Q: What surface does the binder cover? The target is an ADF-H domain-containing protein from flowering plants, and the binder is a nanobody.

Target: MANSASGLAVNDECKFKFQELKTRRGFRFIVFKIDDKAMEIKVERLGQTAEGYEDFAATLPADECRYAVYDLDFVTDENCQKSKIFFFSLVHG

Starting nanobody: QVQLVESGGGLVQAGGSLRLSCAASGFTSDYYGMAWYRQAPGKEREWVAAIYGSRGRTKYADSVKGRFTISRDNAKNTVYLQMNSLKPEDTAVYYCYVAYTEEYWGQGTQVTVSA

Here is the predicted structure of the unmutated complex.
């Protein structure tokens, strides 16, 4: 288990699910939440490959911080399928 | 405790139809997607169809588009896969799948399509 500089632990499932997204593209997105009571970062939401950005945005709270990764599928000018993984650190307004 | 139970598999002649059911229990929140996967002997598990979102948006693998229909009955917490015009290549164990906070798989139901 990796620890952050703030003393928060990272739940092993976060690393495992991120690895699945990165290596097998098993998820469209993952949303992570800080669990203040447990002092750790946990998986809150797994986006299935059929879901899209609208589904990702709908899971985000208006007034709480979240971290997320998103696997964006796209086609290049050469009609090649591509994927790019985006990291989000989301702060409430 | 979360459980997914598939049913409706069986033996059918090519060109026939089957309807699979996946009954879900133990979920405490909205689930934005349920999917069907299948695995033929000696092959990797492959995605077949999904129904997701509060409005029940659907997507299908190209190999089943036009022949299979996924649907949902929220009152029964059940997802269905209507399989028409079945082909021998549809022979597989079919699995129900949910992901939201965690991943859950059913035990699978066998579909066998004879020539």

A: It covers a target strand running from Glu44 to Leu46, the following loop with Gln48, Ala50 and Glu51, and an acidic helix carrying Asp55. Target Lys17, Glu20 and Phe27 lie at the other edge. Numbering is sequential along each chain, without any antibody scheme. All structures and outcomes here are computed predictions, plausible but untested by experiment.

Q: Take Y31T+Y100T+E102T. Binder Tyr31 has no lasting contact, Tyr100 rests on target Arg45 and pairs backbones with Leu46, and Glu102 grazes Leu46. Is this mutant predicted to bind more tightly than the start?

A: Yes, more tightly, and it becomes the current lead. Thr100 keeps the backbone pairing without the packing, while Thr31 brushes target Arg45 and Thr102 brushes Lys17 and Leu46. Binder Arg57 gains a salt bridge to target Glu54, though hydrogen bonds to Glu44, Gln48 and Ala50 are lost. Compact side chains may suit the strand, but no single mutation can be credited.

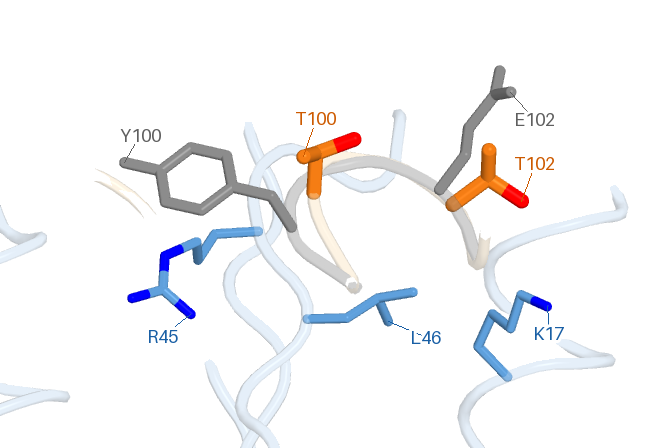
Y100T and E102T near target Lys17, Arg45 and Leu46, with old side chains gray, new ones orange and target residues blue. Throughout, dashed lines are the polar contacts of just the one model drawn; only those that persist from model to model count as bonds in the text.

Q: In Y97F+V98S+T102G, binder Tyr97 lies against target Gln48, Val98 grazes it, and Thr102 brushes Lys17 and Leu46. Does predicted recognition improve?

A: No, it worsens sharply, and no reliable bound arrangement emerges. Removing two branched side chains may loosen CDR3, and the lost tyrosine hydroxyl could matter too.

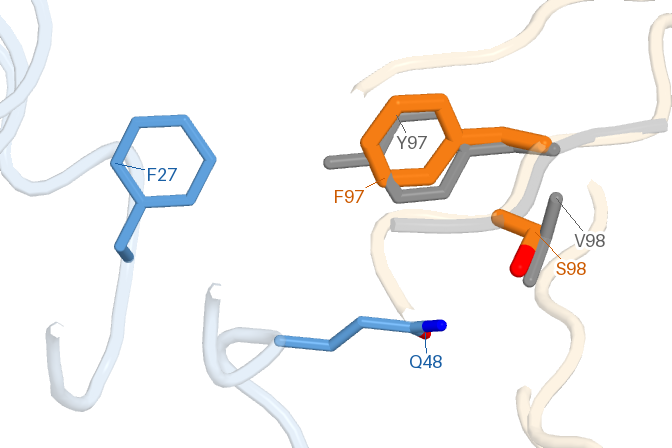
Y97F and V98S laid onto the earlier design's pose, with target Phe27 and Gln48.

Q: Y52L+S54V alters CDR2, where Tyr52 covers target Ala50, Glu51 and Asp55, and Ser54 makes no stable contact. Does it make a weaker binder in the model?

A: Not weaker; stronger, in fact, so both mutations carry forward. Leu52 still covers target Ala50 and Glu51, and Val54 stays free. Binder Trp47 now meets target Ala50 and Arg57 leans on Glu54, although Glu103 loses its salt bridge to Lys17. The smaller leucine may let the target loop settle closer.

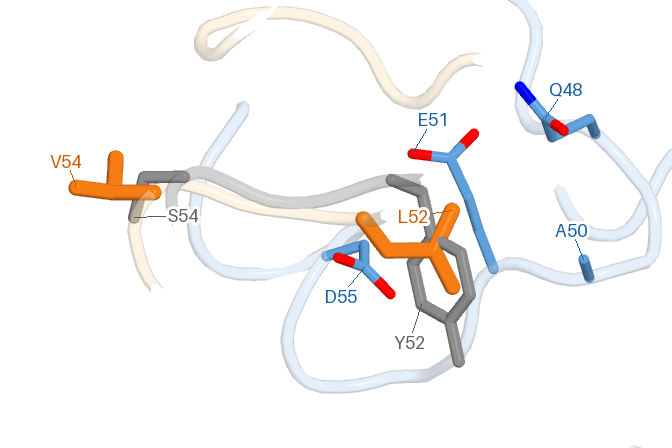
Y52L and S54V with target Gln48, Ala50, Glu51 and Asp55.

Q: Consider Y32L+R57S+E103T. Binder Tyr32 rests on target Arg45, Arg57 forms salt bridges with Glu54 and Asp55, and Glu103 touches Phe27 near Glu20. Is predicted binding better, or not?

A: It's much worse, and the nanobody cannot be placed with confidence. Serine cannot replace arginine's charge against the acidic helix, a plausible cause, though two other contacting residues change with it.

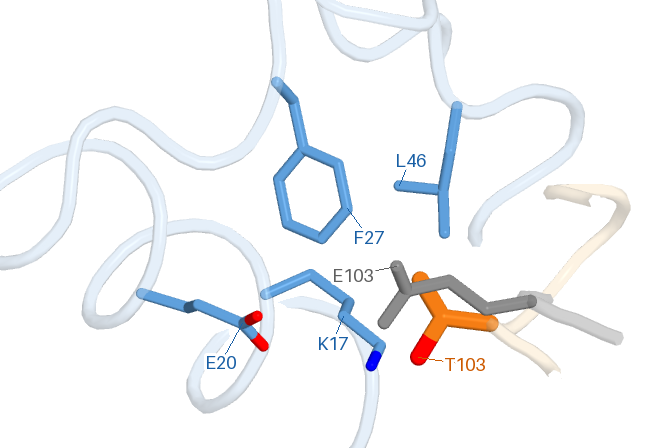
E103T with target Lys17, Glu20, Phe27 and Leu46.

Q: T31Y+L52Y+T100Y restores starting tyrosines. Binder Thr31 brushes target Arg45, Leu52 covers Ala50 and Glu51, and Thr100 pairs with the Leu46 backbone. Which way does it push modelled binding?

A: Steeply downward, leaving no dependable complex. This fits a preference for smaller side chains at one or more of these positions, without showing which.

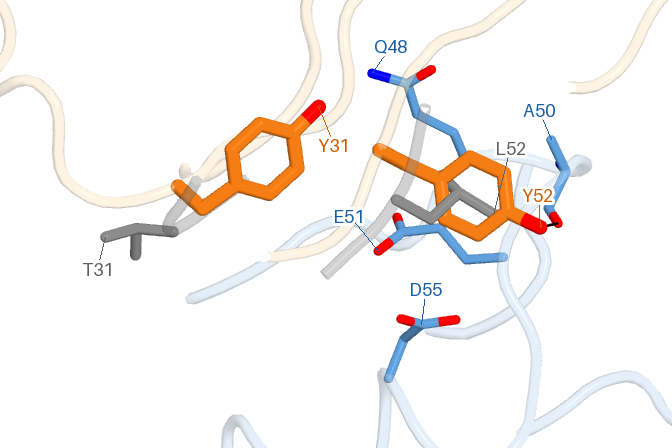
L52Y and T31Y with target Gln48, Ala50, Glu51 and Asp55.

Q: With Y32D+A50M+R57S, binder Tyr32 starts on target Arg45, binder Ala50 grazes target Gln48 and Ala50, and Arg57 holds Glu54 and Asp55. Is binding expected to be tighter than the current lead's?

A: No, far less tight. Asp32 and Ser57 both lose touch with the target. Met50 presses on target Gln48 and Glu51, while binder Leu52 leaves target Ala50. Binder Lys59 picks up a salt bridge to Asp55, apparently too little to offset the losses.

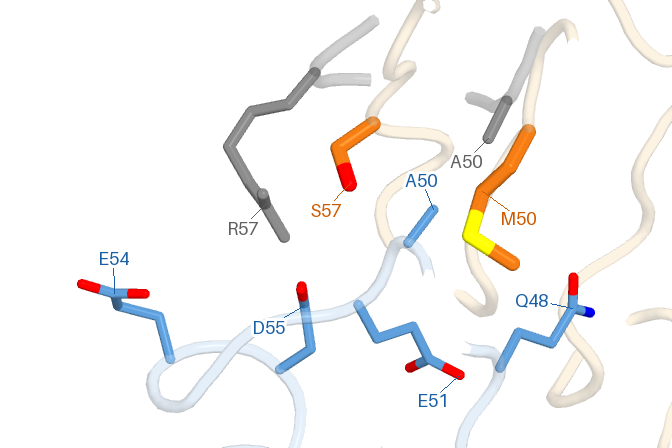
A50M and R57S with target Gln48, Ala50, Glu51, Glu54 and Asp55.

Q: For G33S+A99T, binder Gly33 hydrogen-bonds through its backbone to target Gln48, and Ala99 sits against Leu46. Does recognition improve in the prediction?

A: No, it is essentially unaffected, and the current lead stays. Ser33 adds a hydrogen bond to target Glu51, and Thr99 bonds to Gln48 and the Leu46 backbone. Binder Thr31 gains a backbone bond to target Arg45, and Glu103 regains Lys17. However, binder Arg57 lets go of Glu54, which may cancel the gains.

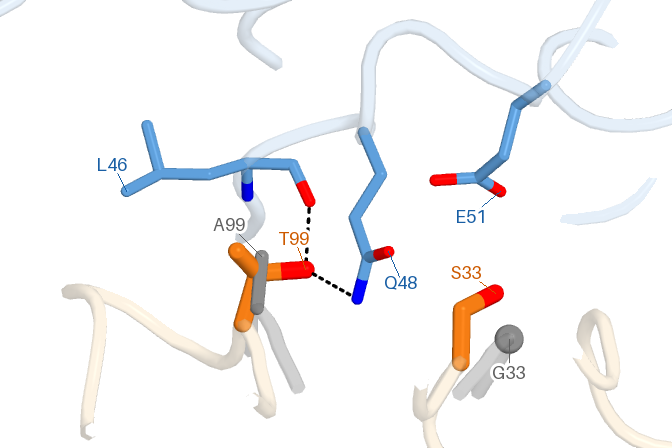
G33S and A99T with target Leu46, Gln48 and Glu51.

Q: In L52H+R55H, binder Leu52 covers target Ala50 and Glu51, while Arg55 has no persistent partner. Is this a weaker binder by prediction?

A: Yes, much weaker, with no trustworthy placement. A polar ring may fit the target loop poorly, and replacing arginine with mostly neutral histidine removes positive charge near an acidic surface.

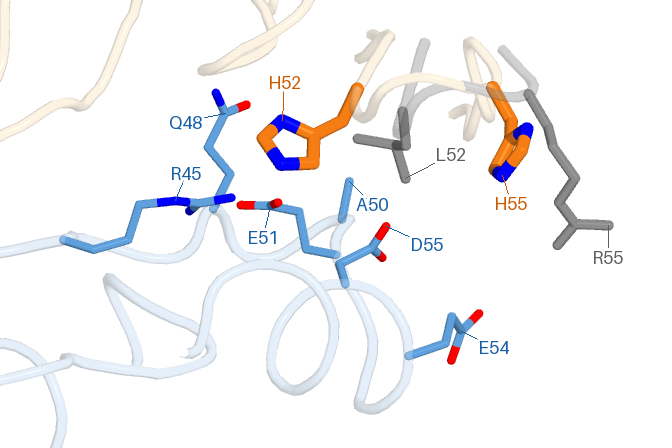
L52H and R55H with target Arg45, Gln48, Ala50, Glu51, Glu54 and Asp55.

Q: Take R57H+Y97V+T102V+E103R. Binder Arg57 pairs with target Glu54 and Asp55, Tyr97 lies on Gln48, Thr102 grazes Glu13, Lys17 and Leu46, and Glu103 touches Phe27 near Glu20. Is computed binding better?

A: No, far worse, and the bound geometry is uncertain. Arginine at 103 could complement target Glu20 but might repel Lys17. Losing binder Arg57 and Tyr97 is an equally reasonable explanation.

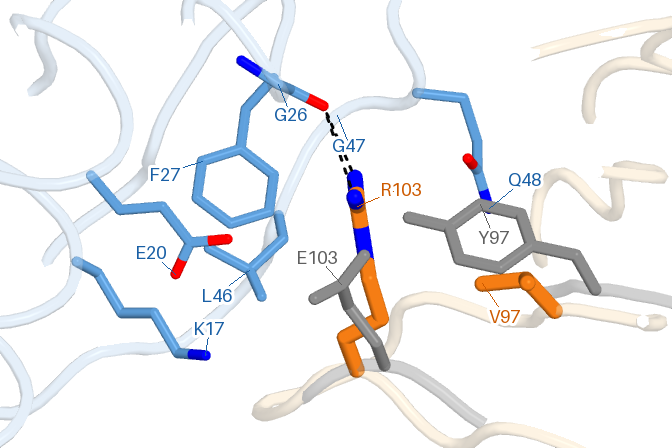
E103R and Y97V with target Lys17, Glu20, Phe27, Leu46 and Gln48.

Q: With A35V+K59F+T100V, binder Ala35 grazes target Gln48, Lys59 hydrogen-bonds to the Ala50 backbone, and Thr100 pairs with Leu46. In which direction does predicted binding move?

A: Far downward, without a credible complex. Phenylalanine cannot supply lysine's hydrogen bond, and Val35 might crowd target Gln48. Valine at 100 could in principle keep the backbone pairing.

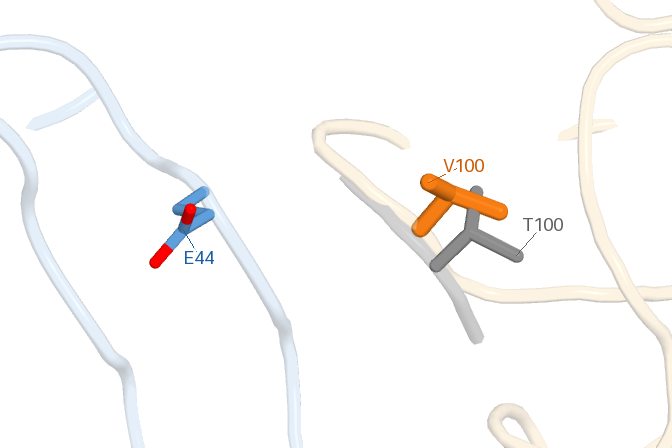
T100V with target Glu44.

Q: In D30S+G33S+G53A+A99T, binder Asp30 has no regular contact, Gly33 bonds to target Gln48, Gly53 grazes Asp55, and Ala99 meets Leu46. Does the model have it binding more tightly than the current lead?

A: Yes, more tightly, and all four mutations carry forward. Ser33 and Thr99 again hydrogen-bond to target Leu46, Gln48 and Glu51, and Thr31 to Arg45. Ser30 stays free and Ala53 only brushes Arg45, but binder Val54 now lies against target Glu54 and Asp55, while Arg57 loses its packing on Glu54.

Since G33S+A99T alone is neutral, the gain seems to need D30S, G53A or both. Less negative charge, or a stiffer CDR2, could explain it.

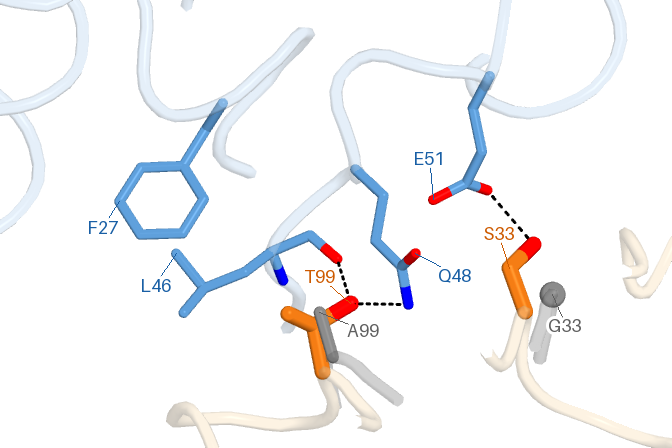
A99T and G33S with target Phe27, Leu46, Gln48 and Glu51.

Q: L52P+Y97R replaces binder Leu52, on target Ala50 and Glu51, and Tyr97, on Gln48. Does it confer improved recognition in the model?

A: No, recognition worsens greatly, and no convincing arrangement appears. Proline may distort CDR2, while arginine trades the flat ring beside target Gln48 for a flexible, charged chain.

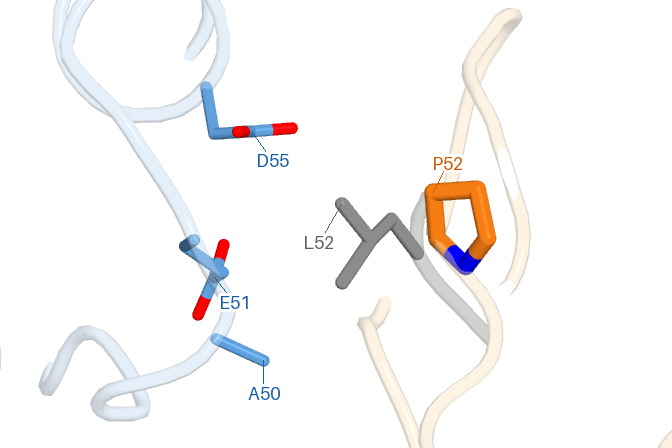
L52P laid onto the earlier design's pose, with target Ala50, Glu51 and Asp55.

Q: For T100L+E103L, binder Thr100 pairs with the target's Leu46 backbone. Glu103 forms a salt bridge with Lys17 and touches Phe27, but sits near the like charge of Glu20. Is a weaker binder predicted?

A: Not weaker, just about equivalent, so the current lead stands. Leu100 keeps the backbone pairing and Leu103 keeps the contact with target Phe27. Attraction to Lys17 and repulsion from Glu20 vanish together, perhaps balancing out.

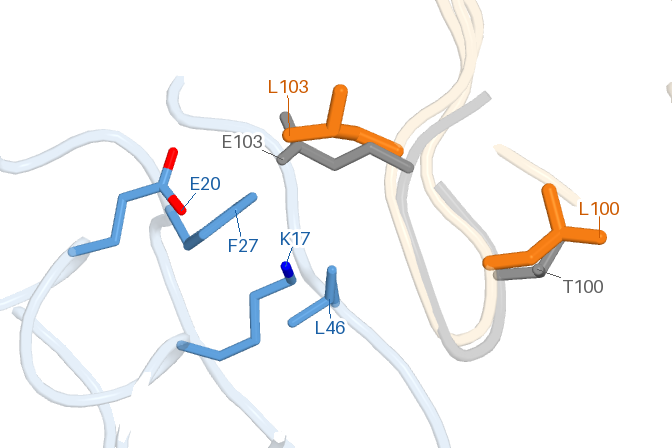
E103L and T100L with target Lys17, Glu20, Phe27 and Leu46.

Q: S33G+T99A+T100Y+T102E returns to starting residues. Binder Ser33 bonds to target Gln48 and Glu51, Thr99 to Leu46 and Gln48, Thr100 to Leu46, and Thr102 to Glu13. Is expected binding better, or not?

A: It's far worse. Gly33 and Tyr100 keep their backbone bonds and Ala99 still touches target Leu46, but the hydroxyl bonds disappear, as does binder Thr31's bond to Arg45. Glu102 merely grazes Leu46, and its charge probably suits target Glu13 poorly.

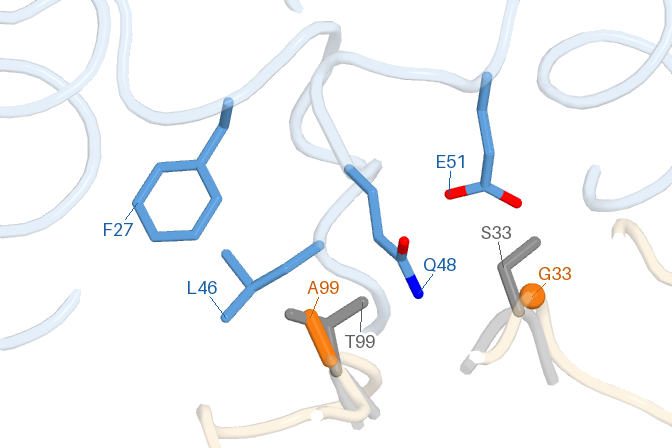
T99A and S33G with target Phe27, Leu46, Gln48 and Glu51.

Q: In A53Y+V54W+Y97F, binder Ala53 brushes target Arg45, Val54 lies on Glu54 and Asp55, and Tyr97 on Gln48. Where does this push predicted binding?

A: Downward. Tyr53 reaches target Thr59, Trp54 extends to Ala58, and Phe97 stays on Gln48. Yet binder Thr31 and Tyr32 lose their hold on target Arg45, and Ser33 no longer packs against Glu51. The larger CDR2 rings may lever CDR1 away, though the missing hydroxyl at 97 could contribute.

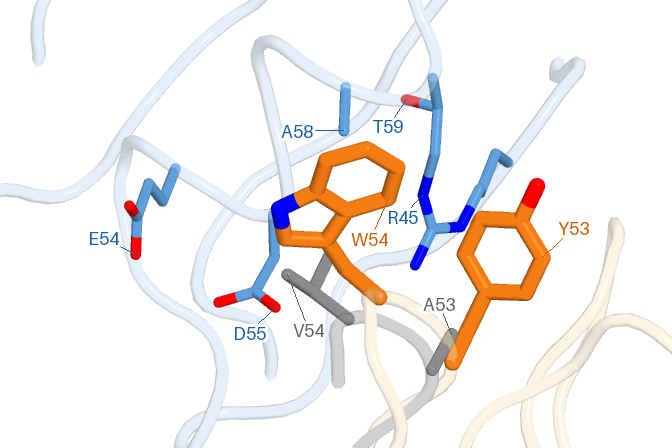
V54W and A53Y with target Arg45, Glu54, Asp55, Ala58 and Thr59.

Q: With V54S+T99A+T100G+T101V, binder Val54 starts on target Glu54 and Asp55, Thr99 bonds to Leu46 and Gln48, Thr100 pairs with Leu46, and Thr101 rests on Glu44. Is tighter binding predicted?

A: No, it is less tight than for the current lead. Gly100 preserves the backbone pairing, but Ser54, Ala99 and Val101 only skim the target, and binder Thr31 loses its bond to Arg45. The looser fit and lost hydrogen bonds probably share the cost.

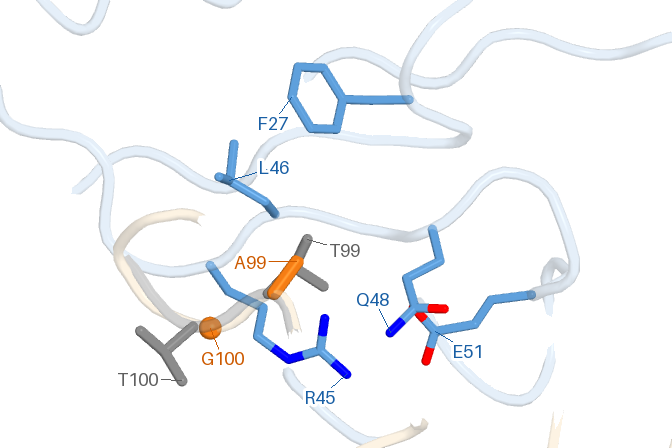
T99A and T100G with target Phe27, Arg45, Leu46, Gln48 and Glu51.

Q: Which design comes out best overall?

A: The one combining Y31T+Y100T+E102T, Y52L+S54V and D30S+G33S+G53A+A99T. It is predicted to bind far better than the start, with moderate confidence in its interface.

Final nanobody: QVQLVESGGGLVQAGGSLRLSCAASGFTSSTYSMAWYRQAPGKEREWVAAILAVRGRTKYADSVKGRFTISRDNAKNTVYLQMNSLKPEDTAVYYCYVTTTTEYWGQGTQVTVSA

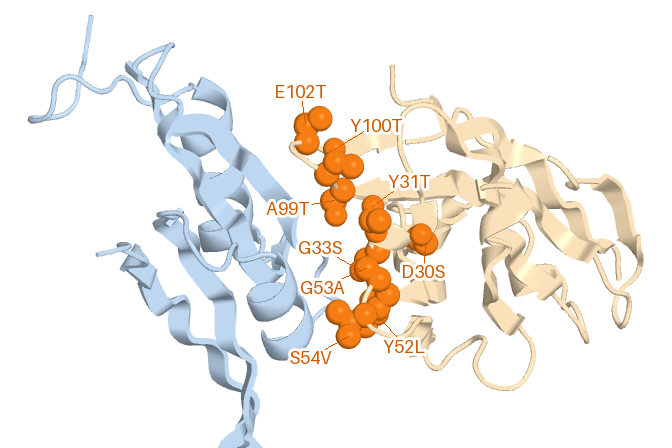
The whole final complex, with the target pale blue, the binder pale orange and side chains that differ from the start as orange spheres.

Q: What does this target want from a binder?

A: Along the target strand and loop, the predictions favor small hydroxyl side chains: binder Ser33 and Thr99 bonding to target Leu46, Gln48 and Glu51, with Thr101 on Glu44 and Thr102 reaching Glu13. Position 100 pairs through its backbone and accepts threonine or leucine. They also favor keeping binder Tyr32 on target Arg45 and Tyr97 on Gln48.

At CDR2 they favor modest hydrophobic residues, Leu52 on target Ala50 and Glu51 and Val54 on the helix. Positive charges surround these: binder Arg55 pairs with target Glu54, Arg57 with Asp55, and Lys59 with the Ala50 backbone. Position 103 covers target Phe27 with either glutamate or leucine.

The predictions disfavor removing those positive charges, putting rings at binder positions 52 to 54, and restoring Tyr100 and Glu102. Because mutations always come in groups, each preference for a single position remains an inference.